# Fitting an antibody to a Campylobacter ABM domain protein

A glutamate projects from a helix of our target, an ABM domain-containing protein from Campylobacter, placing a negative charge among small, nonpolar alanines. The site also takes in helical lysines and a stretch of β-strand. The binder is an antibody Fv.

Target sequence: MVGFYVNVKLKAGCEAKFEEILKEIVPASRKDKGCISYECGVVAGTQREYCFMESWENLESQKEHMKSAHMVKNAAALEACKESQEVKIINFVSVKE

Starting Fv: VH: QVQLQESGPGLVKPSETLSLTCTVSGFSITSYALHWVRQAPGKGLEWLGVIYGPVYEEYNTPFTSRLTISVDTSKNQFSLKLSSVTAADTAVYYCARGNMRRFDHWGQGTLVTVSS VL: EIVLTQSPDFQSVTPKEKVTITCRASQSVGTLLHWYQQKPDQSPKLLIKHASVLQSGIPSRFSGSGSGTDFTLTINSLEAEDAATYYCQQGLEPPYTFGQGTKLEIK

Here is the predicted structure of the unmutated complex.
């Protein structure tokens, strides 16, 4: 199980456009093979910082996600909104119930 | 302010391992995709591979058995090791920063010659 | 893998002319097609991203168009410093591939 935590700072005025894109990509990404969870939200206390919080069964599932129609279709529009981003790839600690 | 600089031996003997290091500055090395691209003399560009968030690796098909890309975050460096080189591996080697779809900054390149 | 074919391979050009370079992909890449300029003895430099978006710091005489399989780089009113080799690159999927290059020289 691997996580992708992506912090995105938006260009001023891009919030509405970015959130409109999320309405397509978040539900579609949750249906991608090997997706365990896929969320995006605004970082509390900020106006233009967002975080994608994703978990995948394996890295190959995330690689296939990057080639999905919804991600390819929206790649240019997402990038146009971003001032900067920072990614952390997470190897989860195994914790049993 | 983003800078990438390749370093390493300019001459490598056939069958040995080519080792190069890219030293970076002006950005967080773990937040960008880090690529190696080469260009044989008088030829076009050939993508070799990428490392991202030190755990995501992808290599061009001809290189999967002999190419390793690695990151040293403490030195702001990432490296290429290409084993079992031949004269066909003579090229200018570029390190590049980008995302998982393109390259936005390139090093100046370093010529590596494979010769006896 | 996705093959990119540029045309022409070489063009001798006069300053102030309009220059058009094409790139054709072996399959649709959407708008994930990027252009680089490589001047003699220099590293490549990103010119155009996502088929048509000019990279910061690139002169407005450069433009790009296209989607799917057919793409064009245009230089309106060529300048002498634009003598270089130009490459397209697809960003749809690994292995990332480049066109064979188009070399522009000044007459």
């Amino acid at each position: 199980m691997v996580g992708f935590y992506v912090n995105v700072k938006l260009k001023a005025g891009c919030e509405a456009k970015f959130e409109e894109i999320l309405k397509e990509i978040v539900p579609a990404s949750r249906k991608d093979k090997g997706c365990i969870s896929y969320e995006c939200g605004v970082v509390a206390g900020t106006q233009r910082e967002y975080c994608f919080m994703e978990s995948w069964e394996n890295l190959e599932s995330q690689k296939e996600h990057m080639k999905s129609a919804h991600m390819v279709k929206n790649a240019a529009a997402l990038e146009a909104c971003k001032e900067s981003q920072e990614v952390k790839i997470i190897n989860f600690v195994s914790v049993k119930e | 302010q983003v800078q990438l600089q390749e370093s390493g031996p300019g001459l490598v003997k056939p069958s040995e391992t080519l080792s190069l290091t890219c030293t970076v500055s002006g950005f967080s090395i773990t937040s960008y995709a880090l690529h190696w691209v080469r260009q044989a003399p008088g030829k076009g560009l050939e993508w070799l591979g990428v490392i991202y968030g030190p755990v995501y690796e992808e290599y061009n098909t001809p290189f999967t058995s002999r190419l390793t890309i690695s990151v040293d975050t403490s030195k702001n460096q990432f490296s290429l090791k290409l084993s079992s080189v031949t004269a066909a591996d003579t090229a200018v080697y570029y390190c590049a920063r980008g995302n998982m779809r393109r390259f936005d900054h390139w090093g100046q390149g370093t010529l590596v010659t494979v010769s006896s | 893998e996705i093959v990119l074919t540029q045309s022409p391979d070489f063009q001798s050009v006069t300053p102030k002319e309009k220059v058009t370079i094409t790139c054709r992909a072996s399959q649709s890449v959407g708008t994930l097609l990027h252009w680089y300029q490589q001047k003699p003895d220099q590293s490549p430099k990103l010119l155009i991203k996502h088929a048509s978006v000019l990279q910061s710091g690139i002169p407005s005489r450069f433009s790009g168009s296209g989607s799917g399989t057919d793409f064009t780089l245009t230089i309106n009113s060529l300048e002498a410093e634009d003598a270089a080799t130009y490459y397209c690159q697809q960003g749809l999927e690994p292995p990332y591939t480049f066109g064979q290059g188009t070399k522009l020289e000044i007459k």

All structures here are predicted, and every binding outcome is computed from them rather than measured. Each design is compared with the template, the best design so far. Binder residues carry the label VH or VL, and unlabelled residues belong to the target. Numbering runs sequentially along each chain.

## The rim of the interface

The first edit is VH T30V, in CDR-H1, where threonine only grazes Val87. Here the edit keeps predicted binding steady, and the starting Fv remains the template. Valine is just as marginal, although VL His50 gains packing against Glu79. With so little contact, trading a hydroxyl for a methyl probably matters little.

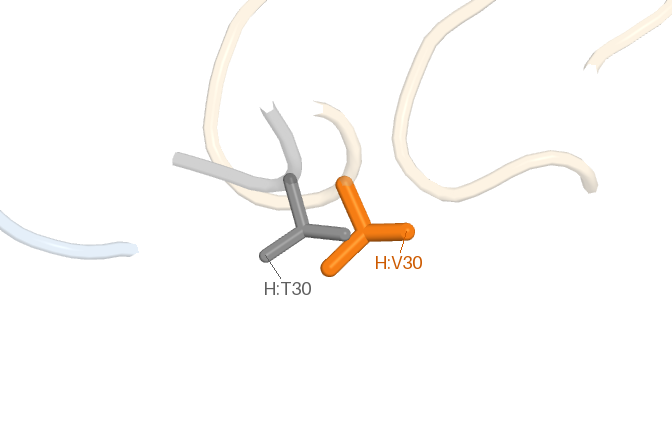
VH T30V, with the old side chain gray and the new one orange; target residues, blue in these close-ups, are too distant to be drawn here. Only one of the repeated predictions is pictured each time, with dashes for its possible hydrogen bonds; the text follows the consensus of the predictions, so the two can differ.

VH E57R + VL L92I changes a glutamate whose backbone hydrogen-bonds to Lys63 and a leucine resting on Val72. With the binder modified this way, its predicted affinity falls sharply. The complex cannot be modelled reliably, so contacts offer no explanation, and neither edit can be singled out.

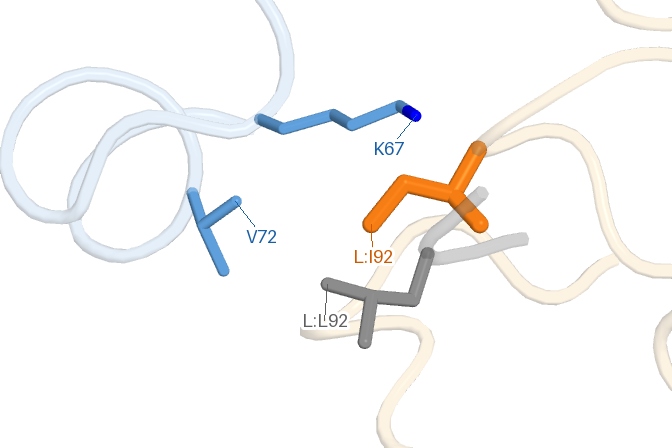
VL L92I, with target Lys67 and Val72.

## CDR-L2 and the helical alanines

VL V53I adds a carbon to a valine that has no stable contact with the target. If we introduce it, we see much tighter predicted binding, and this design becomes the template. Isoleucine lies against Ala76, Glu79 and Ala80. Alanines leave a shallow nonpolar surface, which the larger side chain probably covers better.

Contacts also shift elsewhere. VH Ser31 gains a backbone-to-backbone hydrogen bond with Val87, VH Tyr32 meets Glu86, and VH Tyr52 reaches Ile89. The hydrogen bonds from VH Glu57 to Lys63 and from VL His50 to Glu79 disappear, and VL Leu92 leaves Val72.

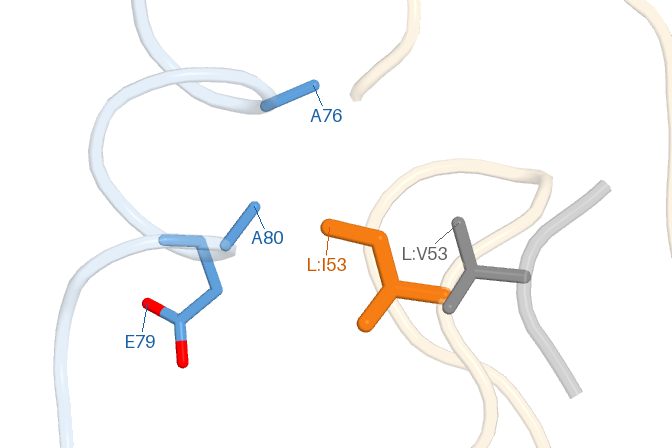
VL V53I, with target Ala76, Glu79 and Ala80.

VL I53T replaces that isoleucine, seated on Ala76, Glu79 and Ala80, with threonine. The outcome is a large predicted loss of binding. Threonine makes no lasting contact, and the recent VH gains along the strand vanish, although VL His50 recovers its bond to Glu79. A short, polar side chain seems poorly suited to this patch.

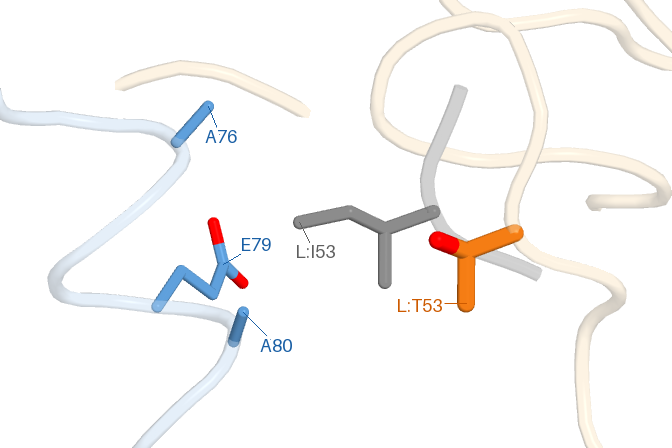
VL I53T, with target Ala76, Glu79 and Ala80.

## Around Lys63, Lys67 and Glu79

VH Y56E puts an acid in place of the CDR-H2 tyrosine that leans on Leu59 and Lys63. Here the edit greatly lowers predicted binding. Glutamate still touches Lys63 but forms no salt bridge, and Leu59 passes to VH Val55. VH Ser31 adds a hydrogen bond to the Val87 backbone, while VL Glu93 loses its packing on Lys67. A carboxylate is probably a poor substitute for a ring against leucine and the hydrocarbon stem of lysine.

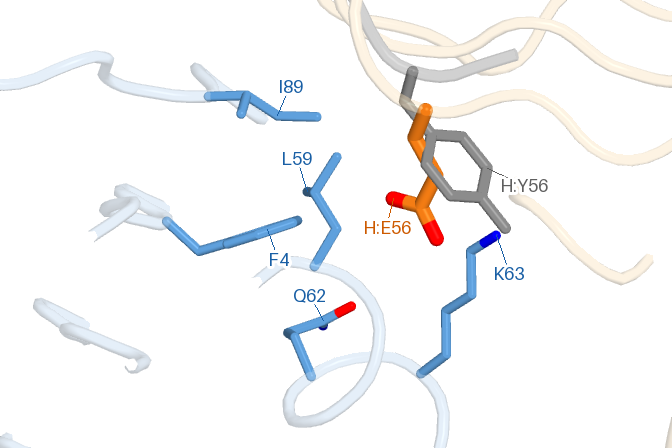
VH Y56E, with target Phe4, Leu59, Gln62, Lys63 and Ile89.

VH R102Y replaces the CDR-H3 arginine that forms a salt bridge with Glu79. Through this edit, predicted affinity rises, and VH Tyr102 joins VL Ile53 in the template. Tyrosine both hydrogen-bonds to Glu79 and packs against it. That combination may be worth more than a salt bridge, whose charged partners pay heavily for shedding water.

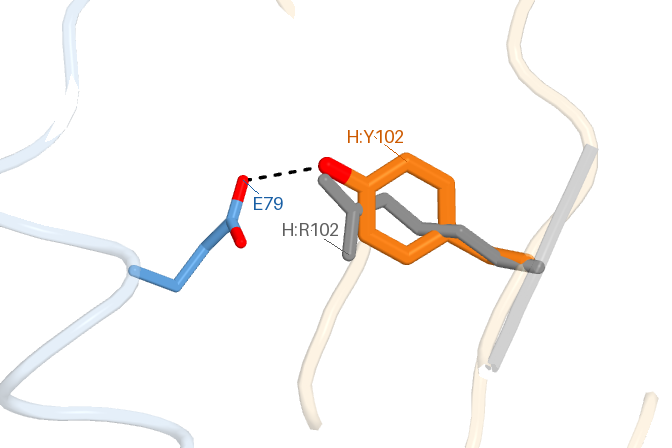
VH R102Y, with target Glu79.

VH G53A + VL L92G alters a glycine that brushes Ile89 and a leucine now resting on Lys67. If we introduce the pair, we expect much looser binding. No dependable bound structure emerges, so the cause is uncertain. A new methyl could crowd CDR-H2, or glycine could loosen CDR-L3.

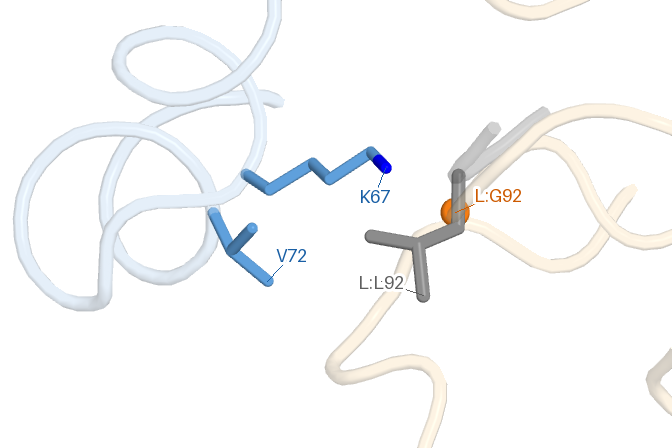
VL L92G, with target Lys67 and Val72.

VH Y56F + VL E93L changes the tyrosine against Lys63 and a glutamate that both packs and pairs its charge with Lys67. The outcome is a predicted loss of binding. Both new side chains keep the packing, but the salt bridge is gone. That is a plausible cause, though this pair alone cannot separate it from the missing hydroxyl.

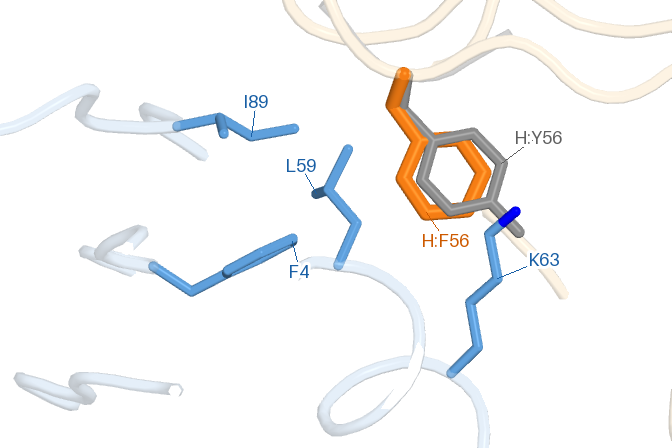
VH Y56F, with target Phe4, Leu59, Lys63 and Ile89.

VH E57I replaces a glutamate that has no consistent target contact in this template. Here the edit leaves modelled binding about level and is not kept. Isoleucine finds no partner either, which probably explains why the charge is dispensable.

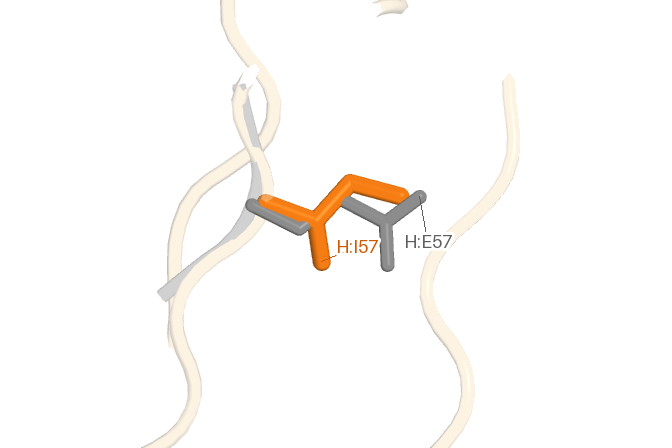
VH E57I, with no target residue near enough to draw.

## CDR-H1 and the VL side of the interface

VH S31M + VL I53L edits both sides of the site. The serine touches Glu86 and shares a backbone hydrogen bond with Val87, while the isoleucine covers Ala76, Glu79 and Ala80. With these edits, predicted affinity holds steady, and the template stays. Methionine keeps the serine's contacts and adds packing on Val87 and Lys88, while leucine retains Glu79 and Ala80 but loses Ala76. Both edits may be neutral, or their effects may cancel.

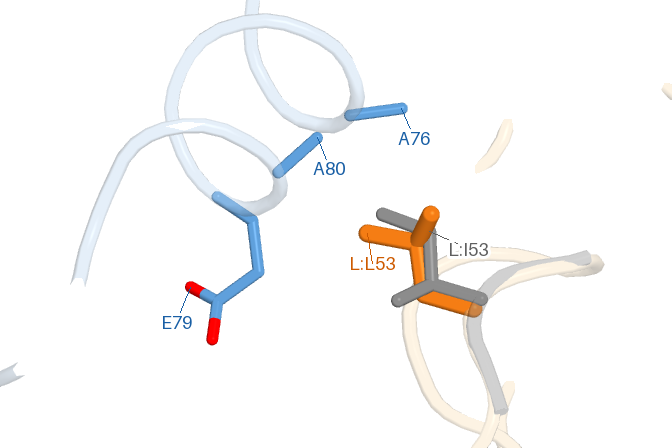
VL I53L, with target Ala76, Glu79 and Ala80.

VL L32Y + VL I53V changes the CDR-L1 leucine on Val72 along with the same isoleucine. If we introduce both, we see much looser computed binding. Tyrosine trades Val72 for Ala75 and a hydrogen bond to the Met66 backbone. Valine this time touches everything isoleucine does, so the contacts do not readily explain the size of the drop. Thinner packing by valine or the bulk of tyrosine could contribute.

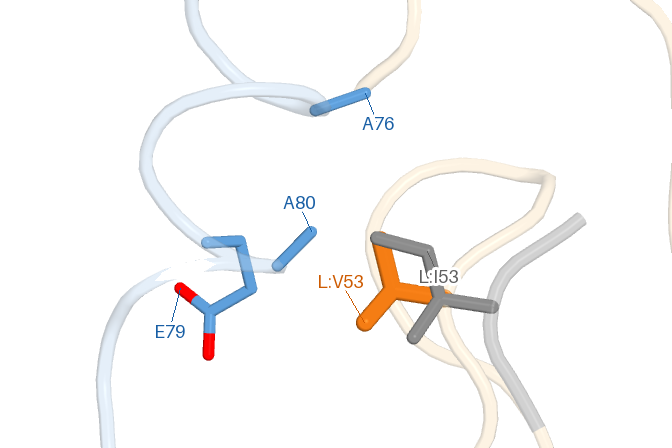
VL I53V, with target Ala76, Glu79 and Ala80.

VL I53T now enters the template carrying VH Tyr102, where isoleucine still covers Ala76, Glu79 and Ala80. The outcome is again a large loss of predicted binding. Threonine fails to settle on the helix, and VH Tyr32 leaves Glu86. The tyrosine at Glu79 apparently cannot make up for lost nonpolar packing nearby.

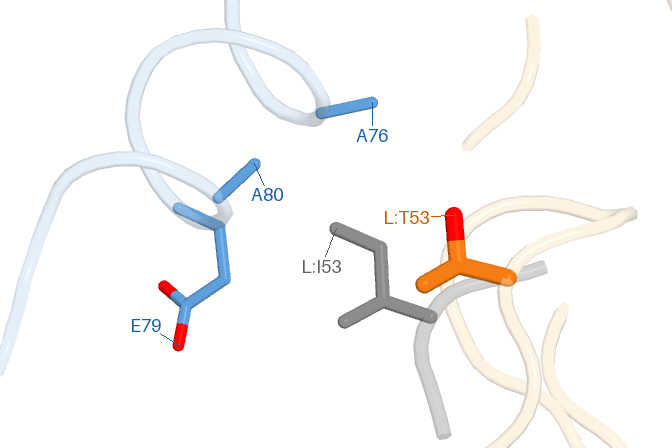
VL I53T, with target Ala76, Glu79 and Ala80.

## The strands and the neighbouring helix

VH T30N + VH Y52L replaces the threonine that skims Val87 and a tyrosine lying across Val87 and Ile89. Here the pair raises predicted binding, and both edits enter the template. Asparagine stays peripheral, and leucine touches only Ile89. VH Ser31 gains a further hydrogen bond to the Val87 backbone, and VH Glu58 packs against Lys63. The smaller leucine may let the loops settle closer, but neither edit is tested alone.

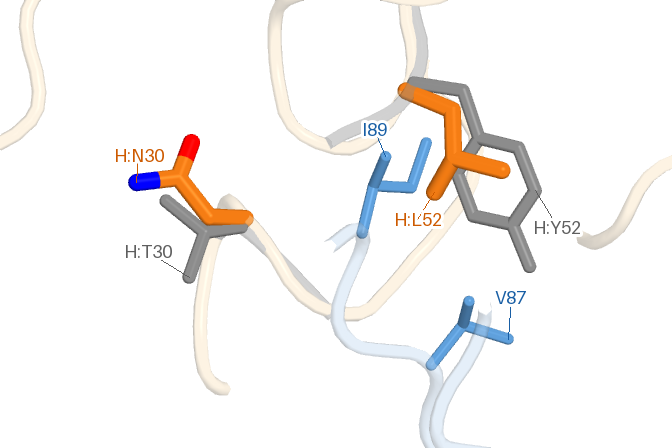
VH T30N + VH Y52L, with target Val87 and Ile89.

VH V55M lengthens a side chain that sits against Ile89. With this modification, expected affinity holds steady, so valine stays. Methionine keeps Ile89 and extends to Val2 and Asn91. The cost of ordering a flexible side chain may offset the wider contact.

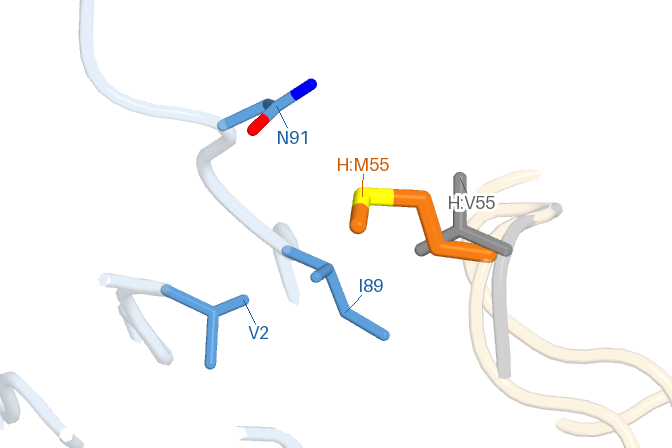
VH V55M, with target Val2, Ile89 and Asn91.

VH L52M + VL L92S replaces the leucines on Ile89 and Lys67, respectively. If we introduce these edits, we see looser predicted binding. Methionine holds on to Ile89, but serine hardly reaches Lys67. The VL Glu93 salt bridge to Lys67 and the extra VH Ser31 bond to Val87 both go, while the VH Glu57 backbone regains its bond to Lys63. Poorer support around Lys67 is a reasonable explanation, although methionine may share the blame.

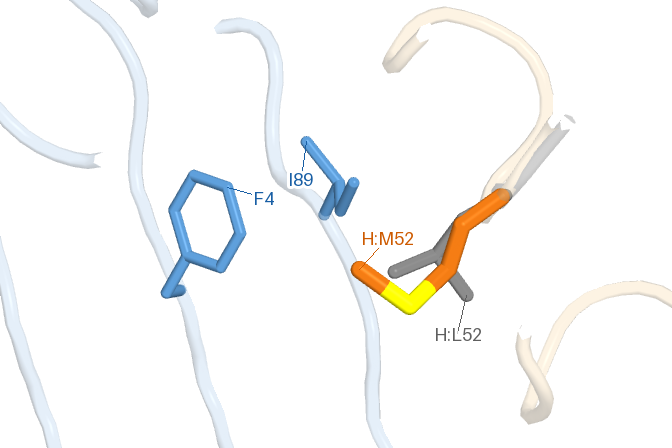
VH L52M, with target Phe4 and Ile89.

VH R101W changes a CDR-H3 arginine that lies along Met66 and hydrogen-bonds to its backbone. The outcome is a loss of modelled binding. Tryptophan contacts Met66 and Ala75 without making that bond, while VH Tyr32 gains one to the Gln85 backbone. Arginine's long stem and polar tip probably suit this spot better than a rigid ring system.

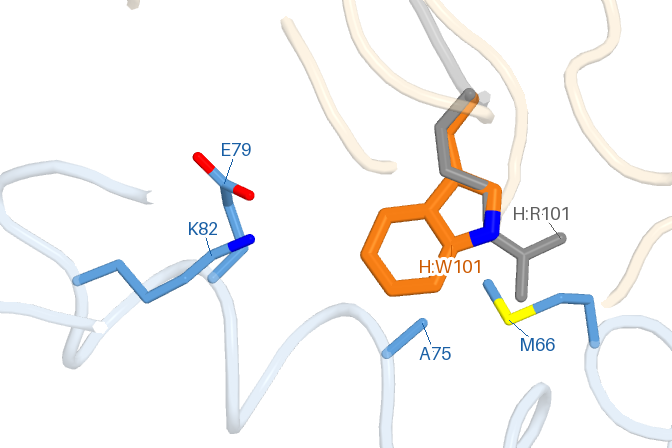
VH R101W, with target Met66, Ala75, Glu79 and Lys82.

VH Y32H + VH E57W alters the tyrosine on Glu86 and a glutamate now just brushing Lys63. Here the pair keeps predicted binding steady and is not carried forward. Histidine retains Glu86 and hydrogen-bonds to the Gln85 backbone, while tryptophan remains at the margin. VL His50 gains a bond to Glu79 as VH Ser31 loses its extra one to Val87, so the exchanges may balance.

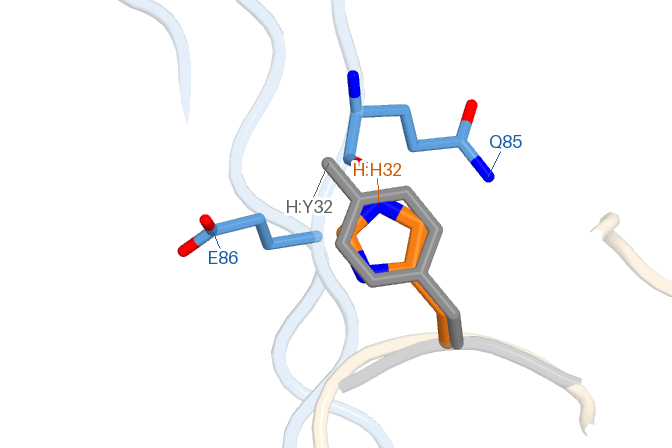
VH Y32H, with target Gln85 and Glu86.

VH Y56F, on its own, removes the hydroxyl from a ring now touching Phe4 and Lys63. With this edit, computed affinity holds steady, and the template is unchanged. Phenylalanine keeps both contacts, suggesting that the ring is what matters. This also points to VL E93L as the likelier cause of the earlier paired loss, although the templates differ.

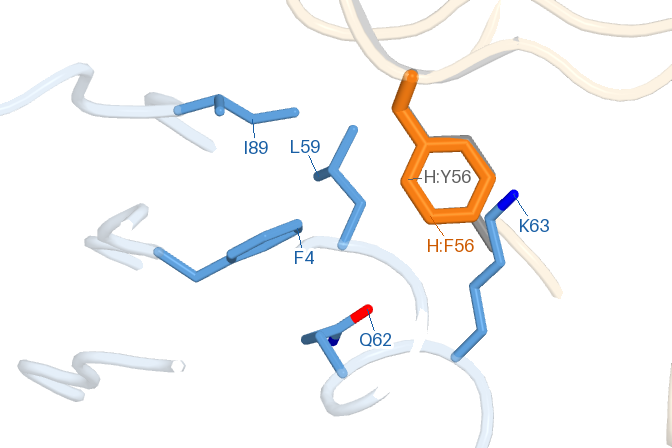
VH Y56F, with target Phe4, Leu59, Gln62, Lys63 and Ile89.

## The whole interface

The best-ranked design carries VH T30N + VH Y52L + VH R102Y + VL V53I. It is predicted to bind far better than the starting Fv, and its interface is modelled with confidence.

Final Fv: VH: QVQLQESGPGLVKPSETLSLTCTVSGFSINSYALHWVRQAPGKGLEWLGVILGPVYEEYNTPFTSRLTISVDTSKNQFSLKLSSVTAADTAVYYCARGNMRYFDHWGQGTLVTVSS VL: EIVLTQSPDFQSVTPKEKVTITCRASQSVGTLLHWYQQKPDQSPKLLIKHASILQSGIPSRFSGSGSGTDFTLTINSLEAEDAATYYCQQGLEPPYTFGQGTKLEIK

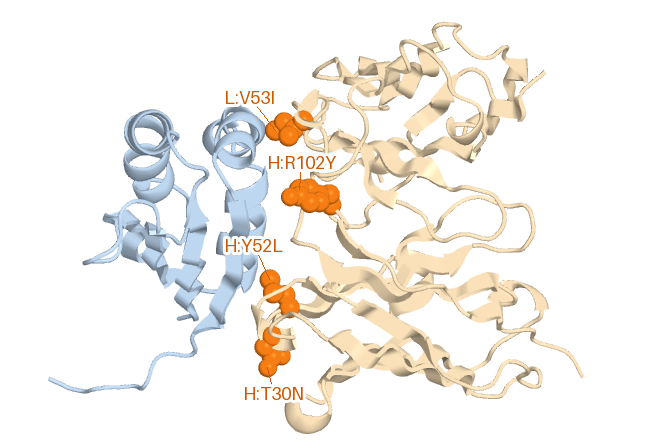
The final complex, with the target pale blue, the binder pale orange and side chains that differ from the start as orange spheres.

The predictions favor surrounding Glu79 with both packing and polar partners. VL position 53 needs a sizeable aliphatic side chain over Ala76 and Ala80, with isoleucine best supported and leucine apparently tolerated. VH Tyr102 supplies a hydrogen bond to Glu79, VL Lys49 a salt bridge and VL His50 further packing, while VL Leu32 covers nearby Val72.

Around the lysines, they favor an aromatic ring at VH position 56, leucine at VL position 92, and the acids VH Glu58 and VL Glu93 opposite Lys63 and Lys67, with VH Arg101 bonding to the Met66 backbone. Along the strand, the favored design pairs the VH Ser31 backbone with Val87 and sets the aliphatic VH Leu52 and VH Val55 against Ile89.

The edits to avoid, by these predictions, are threonine or valine at VL position 53, glutamate at VH position 56 and tryptophan at VH position 101. Replacing VL Leu32, VL Leu92 or VL Glu93 also looks risky, though that evidence comes from paired edits. Extra bulk at the rim, as at VH positions 55 and 57, brings no clear predicted gain.